# Side-chain requirements of a nanobody against a DUF3168 protein

A loop phenylalanine, followed in sequence by leucine and proline, was the most distinctive residue of the site examined here. The target was a DUF3168 domain-containing protein from Facklamia hominis, and the binder was a nanobody (VHH). All structures and changes in binding were computed, and none was checked by experiment.

Target sequence: MTPTRAVFRQLFKIANDLMDTYDYLPNAEAKYPFCFVEHGRNTKMQNSDLMGTVSIMVHWFCARKQISETDQKVAKFHDALVSIDSFLPYHMQLIKWVDRPQPEAPDSPGIAHFIAEVEISYTRKEV

Starting nanobody: QVQLVESGGGLVQAGGSLRLSCAASGFIDSDNLMYWYRQAPGKEREWVAAIELDGGYAEYADSVKGRFTISRDNAKNTVYLQMNSLKPEDTAVYYCYVIEGRAYWGQGTQVTVSA

The predicted pose of the binder on its target:
């Protein structure tokens, strides 16, 4: 399994423990709140199968009445990433968190959108 | 479109053994991970073990290391959890889990360990 897929799966697992989570934007029948985890990006030329960093964008969507609840779950997701230690087959550590506080968009009435840019370092576990 | 079915749970005395099975149907990437979780009454669901399907690399929660073994049979689309030296603290519903486009959970199988 590639480092990018491993980091993605770990973040997806953490997000899904907190609310309904998708790796695609679901259709209009999806119920709010939900999380959308993008597939990871390799943004550095020095990355290898043994060590490197992966960047992932994570999105939360909710109704206006759910903003406080969703913000708390975003904070819990962040806390879980801070304590991330290792997962298969890599050791993993949070090295960057940049949240984008845009909980309301004028063009999407009644829907708030939270975004976090997450960067995870990985090192392959010894076999 | 993934379905997971756990089996092999039951009642066993402390120090005994059980083997759980998770039969998967539908598409799962050959390099995916499959997981065992458990949930005791009144407690949060906790991770138990995971296995890499193509590499066979496995990892365990500290509470089960040395007692539990996860394995796979890719020809049967099945993952196993061999549970040895069972303790009353291992009493829980055991769930199989995979991520394939979304999260999939089995219905769970009850394991009860009597003193």

Each variant was made from the running best and compared with it. Residues were numbered sequentially along each chain, without an antibody numbering scheme.

## 1. L33V and I99R

As a result of L33V in CDR1 and I99R in CDR3, predicted affinity toward the target fell. The first substitution shortened a hydrophobic side chain, and the second replaced one with a positive charge. Neither this variant nor the starting design could be placed reliably on the target, so contacts offered no explanation. The starting design remained the running best.

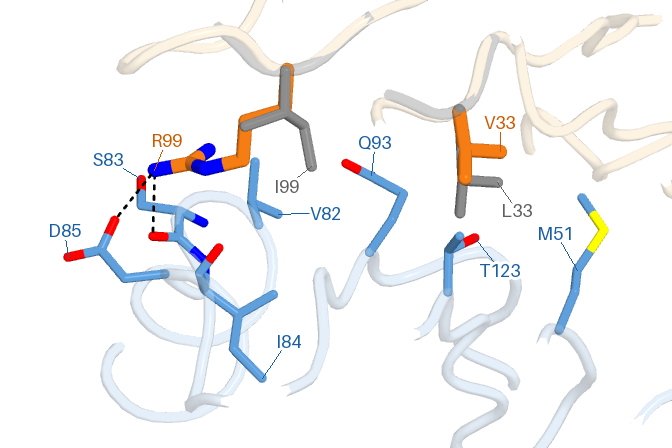
L33V and I99R near target Met51, Ile84 and Asp85, with the old binder laid onto the new pose, old side chains in gray, new ones in orange and target residues in blue. Each close-up shows one of several predicted models, with close polar atoms joined by dashes; only those that persist from model to model count as bonds in the text.

## 2. Y97D

The CDR3 substitution Y97D was classified by prediction as roughly affinity-neutral. Exchanging the aromatic ring for a short acidic side chain left the binding mode as uncertain as before, and the substitution was not kept.

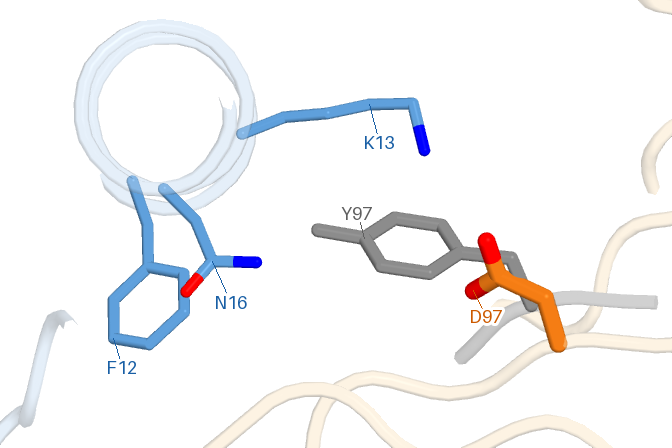
Y97D with target Phe12, Lys13 and Asn16.

## 3. Y97K

The binder bearing Y97K was predicted to outperform the running best by a wide margin. A well-defined complex emerged, in which binder Lys97 formed a hydrogen bond with Asn16 and a salt bridge with Asp17 on a target helix. A long side chain ending in a positive charge probably suited this spot, since neither tyrosine nor aspartate could pair with the acid in that way. This variant became the running best.

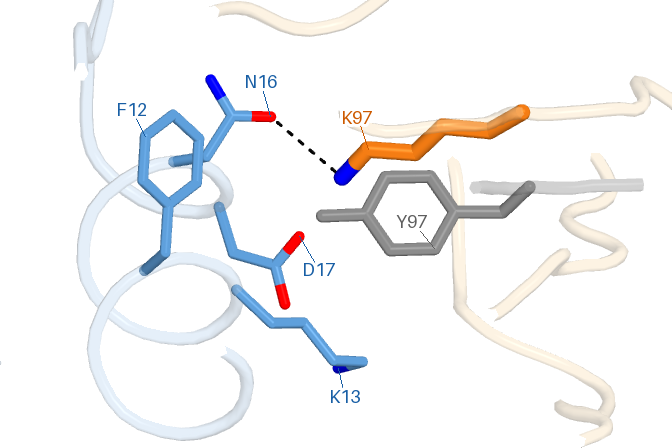
Y97K with target Phe12, Lys13, Asn16 and Asp17.

## 4. R102Y

The modelled interface after R102Y in CDR3 was less stable. Binder Arg102 had rested against target Tyr22; the new tyrosine kept that contact and also touched and hydrogen-bonded to target Asp20. Elsewhere, hydrogen bonds formed from the backbone of binder Asp31 to target Arg9 and from binder Glu59 to the backbone of target Leu88, while that between binder Asn32 and target Arg9 disappeared. This loss may have outweighed the gains, although the contacts gave no clear explanation. Arg102 was retained.

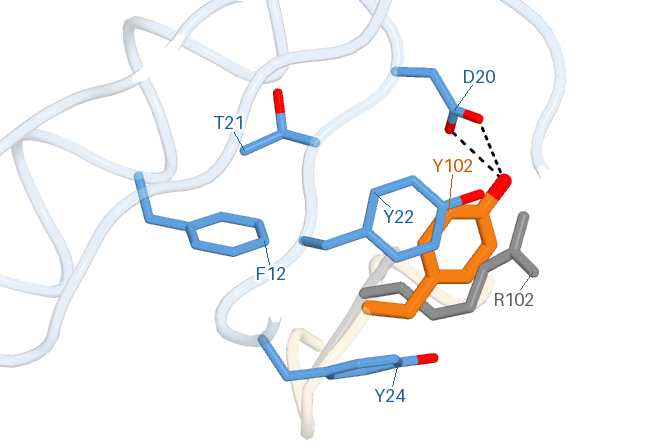
R102Y with target Asp20, Tyr22 and Tyr24.

## 5. G101F

In brief, the prediction for G101F in CDR3 was much worse. Binder Gly101 had formed a backbone-to-backbone hydrogen bond with target Asp23, whereas the variant had no dependable placement. Glycine permits close approach and unusual backbone angles, either of which a phenylalanine might have hindered. The substitution was discarded.

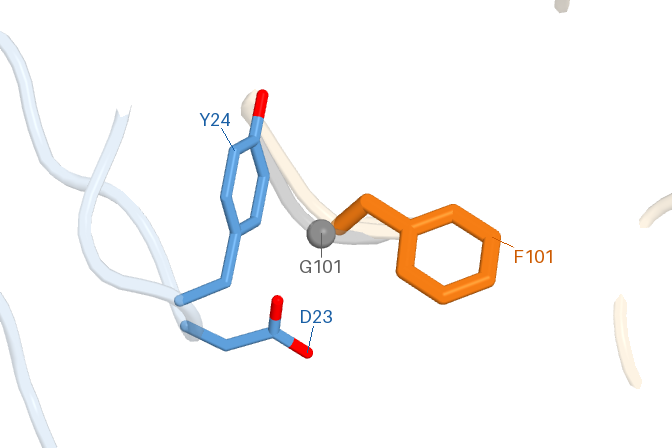
G101F with target Asp23 and Tyr24.

## 6. I99D and G101N

With I99D and G101N together in CDR3, much predicted affinity was lost. Binder Ile99 had lain against target Phe12 and Lys13. Aspartate kept the Phe12 contact and gained a backbone hydrogen bond to target Arg9, but gave up Lys13. Binder Asn101 preserved the backbone bond to target Asp23 and reached Tyr24.

The salt bridge from binder Lys97 to target Asp17 was also lost. An acid at position 99 may have disturbed both the nonpolar packing and this nearby charge pair, but its effect could not be separated from that of G101N. Neither was kept.

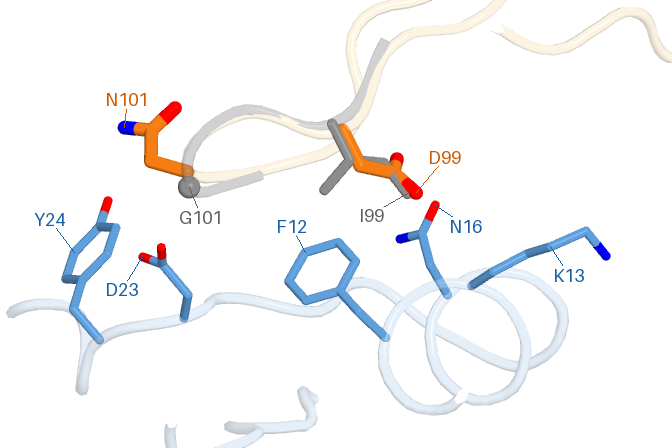
I99D and G101N with target Phe12, Lys13, Asp23 and Tyr24.

## 7. Y35Q and R102Y

The variant combining Y35Q in CDR1 with R102Y was classified computationally as strongly affinity-reducing. Binder Tyr35 had packed against target Lys13, and binder Arg102 against target Tyr22, but the new complex could not be modelled with confidence. Because R102Y alone had been less damaging, removing the ring at position 35 probably added to the penalty. The running best was unchanged.

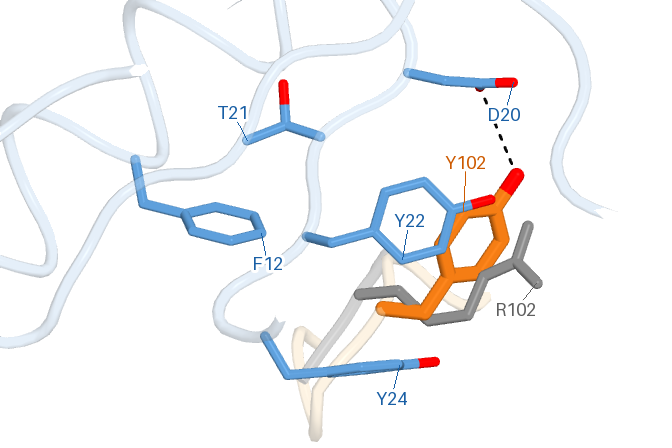
R102Y with target Phe12, Asp20, Thr21, Tyr22 and Tyr24.

## 8. G55D

The binder bearing G55D in CDR2 fell far short of the running best in the prediction. Binder Gly55 had made no persistent contact with the target, yet the variant lacked a defined binding mode. Direct contacts did not explain this; the loop may have needed glycine's flexibility, or tolerated another acid poorly beside binder Asp54. Glycine was retained.

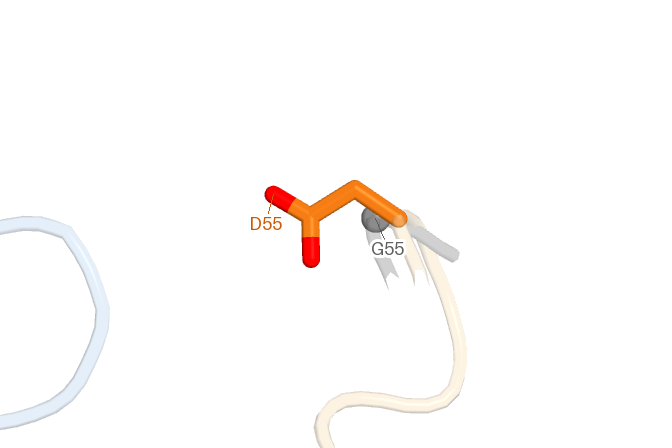
G55D laid onto the earlier design's pose, with no target residue near enough to be drawn.

## 9. Y35F

After Y35F, the interface was predicted to be more stable. Binder Phe35 preserved the tyrosine's contact with target Lys13 and also met target Phe87, as did binder Tyr57. Removing the hydroxyl while keeping the ring plausibly gave a better match to Phe87 and the hydrocarbon stem of Lys13, a reading consistent with the poor result of the variant containing Y35Q. Y35F joined Y97K in the running best.

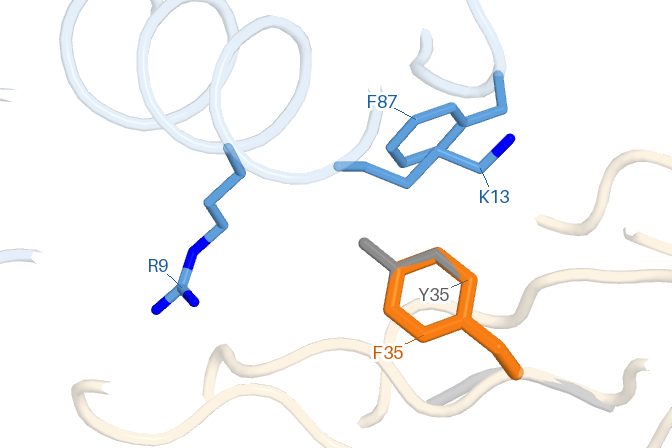
Y35F with target Arg9, Lys13 and Phe87.

## 10. D31N

Put simply, D31N in CDR1 was predicted to be far worse. Binder Asp31 had touched target Met1 and formed salt bridges with the helical residues Arg5 and Arg9. With asparagine, no reliable arrangement of the complex was found. Since the two side chains were similar in size, the negative charge was probably the property that mattered. Asp31 was kept.

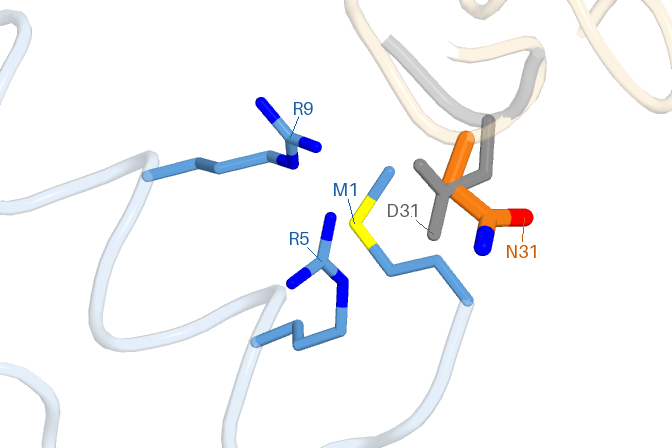
D31N laid onto the earlier design's pose, with target Met1, Arg5 and Arg9.

## 11. N32A

As a result of N32A in CDR1, computed affinity dropped sharply. Binder Asn32 had both packed against and hydrogen-bonded to target Arg9, which alanine only grazed. Further away, binder Tyr57 lost its contact with target Phe87 and its hydrogen bond to Lys125, and binder Ile99 parted from target Lys13. The asparagine therefore seemed to help seat the wider binding surface, and it was retained.

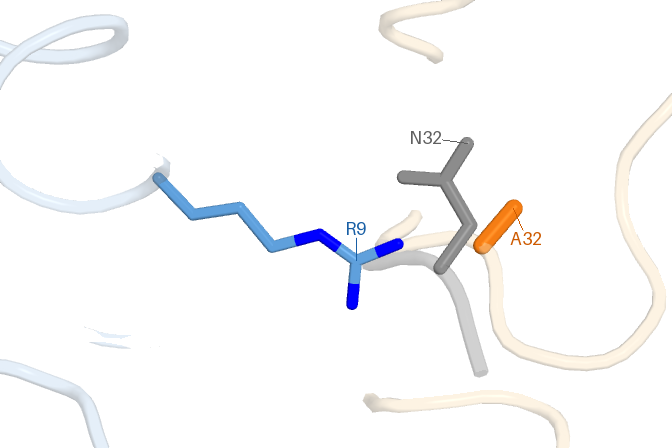
N32A with target Arg9.

## 12. L33V and Y57W

The pairing of L33V in CDR1 with Y57W in CDR2 was classified by prediction as affinity-enhancing. Binder Leu33 had contacted target Met1, Arg9, Phe87 and Leu88, of which valine kept only Phe87. Binder Tyr57 had lain against target Phe87, Leu88 and Pro89 and hydrogen-bonded to Lys125; tryptophan instead packed against Leu88, Pro89 and Lys125.

The broad indole may have covered this loop surface more effectively, or the smaller valine may have eased the fit. Neither was tested alone, and the earlier appearance of L33V, with I99R in another background, did not settle the question. Both were carried into the running best.

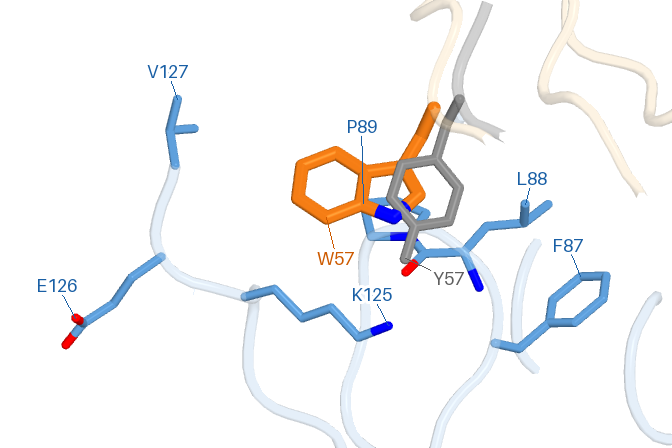
Y57W with target Phe87, Leu88, Pro89 and Lys125.

## 13. G101Y

The binder bearing G101Y was predicted to underperform the running best. Binder Tyr101 maintained the backbone hydrogen bond to target Asp23 and added packing against Tyr24, but binder Ile99 lost contact with target Lys13. Accommodating a side chain here may have displaced CDR3, in keeping with the earlier variants containing phenylalanine or asparagine. Gly101 remained.

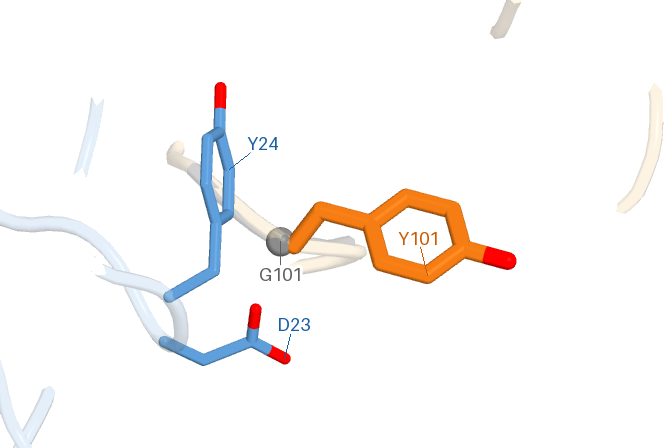
G101Y with target Asp23 and Tyr24.

## 14. W57R

The computed interface after W57R was far less stable. Binder Arg57 still touched target Leu88 and Pro89 and gained a hydrogen bond to the backbone of Phe87, but it placed a positive charge near target Lys125, where tryptophan had packed. Contacts of binder Asp31 with target Met1 and of binder Ile99 with target Lys13 also disappeared. Repulsion and the loss of aromatic surface were likely causes, and Trp57 was kept.

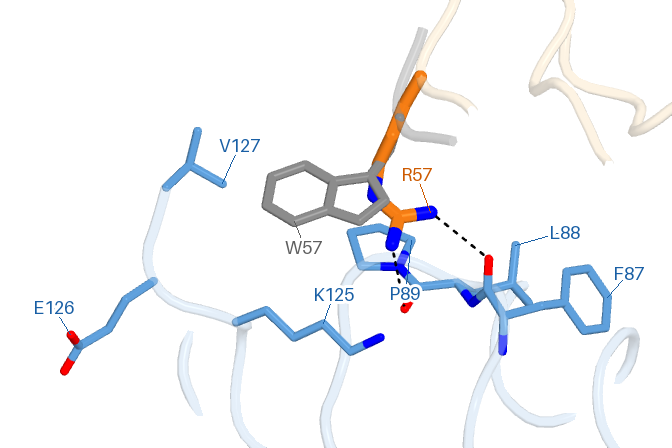
W57R with target Phe87, Leu88, Pro89 and Lys125.

## 15. F35N and D54N

In short, F35N in CDR1 with D54N in CDR2 gave a much worse prediction. Binder Phe35 had lain against target Lys13 and Phe87, whereas binder Asp54 had only brushed target Met1. The variant could not be positioned with any certainty. As with Y35Q, a polar amide had replaced the ring at position 35, but the accompanying substitution could also have contributed. Both were discarded.

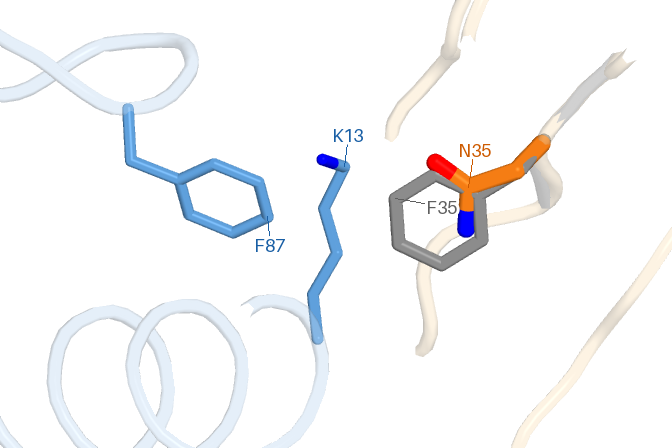
F35N laid onto the earlier design's pose, with target Lys13 and Phe87.

## 16. I99K

Following I99K, predicted affinity was greatly reduced. Binder Ile99 had packed against target Phe12 and Lys13, and the lysine variant yielded no trustworthy complex. A charge was presumably ill suited to this nonpolar contact, particularly beside another lysine. Variants containing arginine or aspartate here had also fared poorly, although each carried a second substitution. Isoleucine was retained.

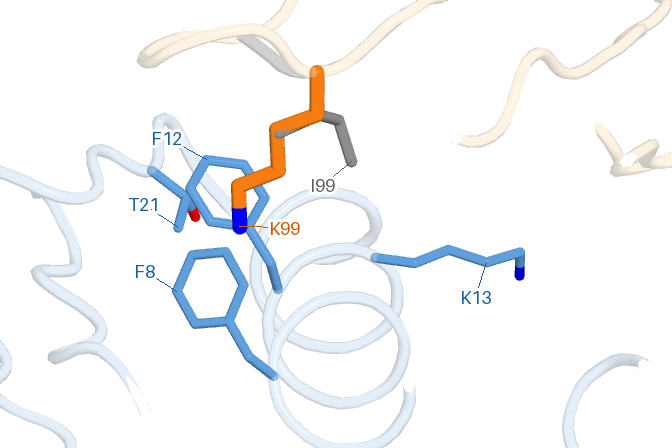
I99K laid onto the earlier design's pose, with target Phe8, Phe12, Lys13 and Thr21.

## 17. D54N and A58V

The CDR2 variant carrying D54N and A58V was classified computationally as strongly affinity-reducing. The marginal contact of binder position 54 with target Met1 faded, and position 58 engaged the target consistently as neither alanine nor valine. Binder Asp31 nevertheless lost its packing against target Met1, as did binder Ile99 against target Lys13. An indirect change in loop shape was possible, but the local contacts did not explain so large an effect. Neither substitution was kept.

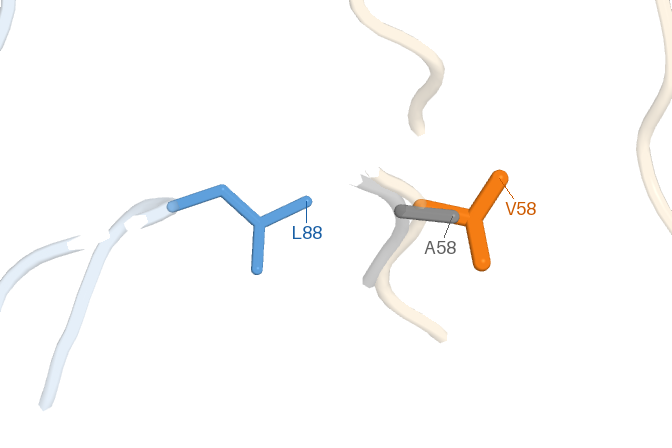
A58V with target Leu88.

## The resulting design and the preferences of the site

The best design overall was variant 12, which carried L33V, Y35F, Y57W and Y97K. It was predicted to bind far better than the starting nanobody, through a confidently modelled interface.

Final sequence: QVQLVESGGGLVQAGGSLRLSCAASGFIDSDNVMFWYRQAPGKEREWVAAIELDGGWAEYADSVKGRFTISRDNAKNTVYLQMNSLKPEDTAVYYCKVIEGRAYWGQGTQVTVSA

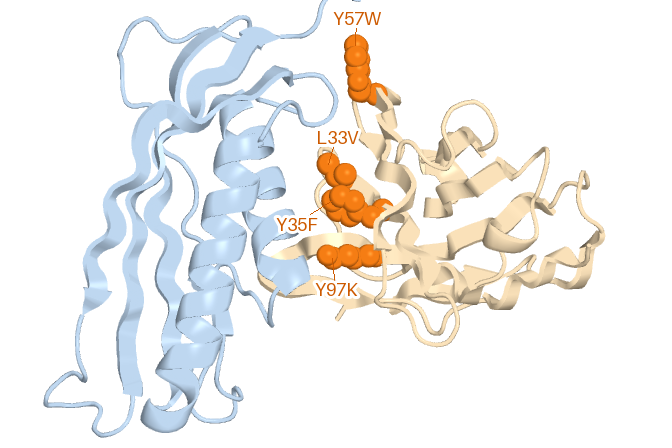
The whole final complex, with the target in pale blue, the binder in pale orange and side chains differing from the start as orange spheres.

Along the helical part of the target, the predictions favored complementary charges: lysine at binder position 97 for target Asn16 and Asp17, and an acid at position 31 for target Arg5 and Arg9. Asparagine was preferred to alanine at position 32, against target Arg9. In the final model, binder Asp29 also paired with target Arg5, binder Glu59 with target Lys125, and binder Glu52 hydrogen-bonded to the backbone of target Met1. Framework Tyr37 and Trp47 met target Asp17 and Lys13, respectively. These supporting positions were never varied.

For packing, the predictions favored phenylalanine at binder position 35 against target Lys13 and Phe87, and isoleucine at 99 against target Phe12 and Lys13. Valine at 33 and tryptophan at 57 were favored as a pair over the target loop from Phe87 to Pro89. Glycine was preferred at binder position 101, beside the backbone of target Asp23, and arginine over tyrosine at 102, against target Tyr22.

The predictions argued against neutralizing binder Asp31, placing a charge at 99 or a positive charge at 57, and replacing the glycines at 55 and 101. Polar amides at 35, as well as D54N and A58V, appeared only in unfavorable double substitutions and warranted caution. Added contacts alone were a poor guide, since several variants gained them while losing established ones and were predicted to bind less well.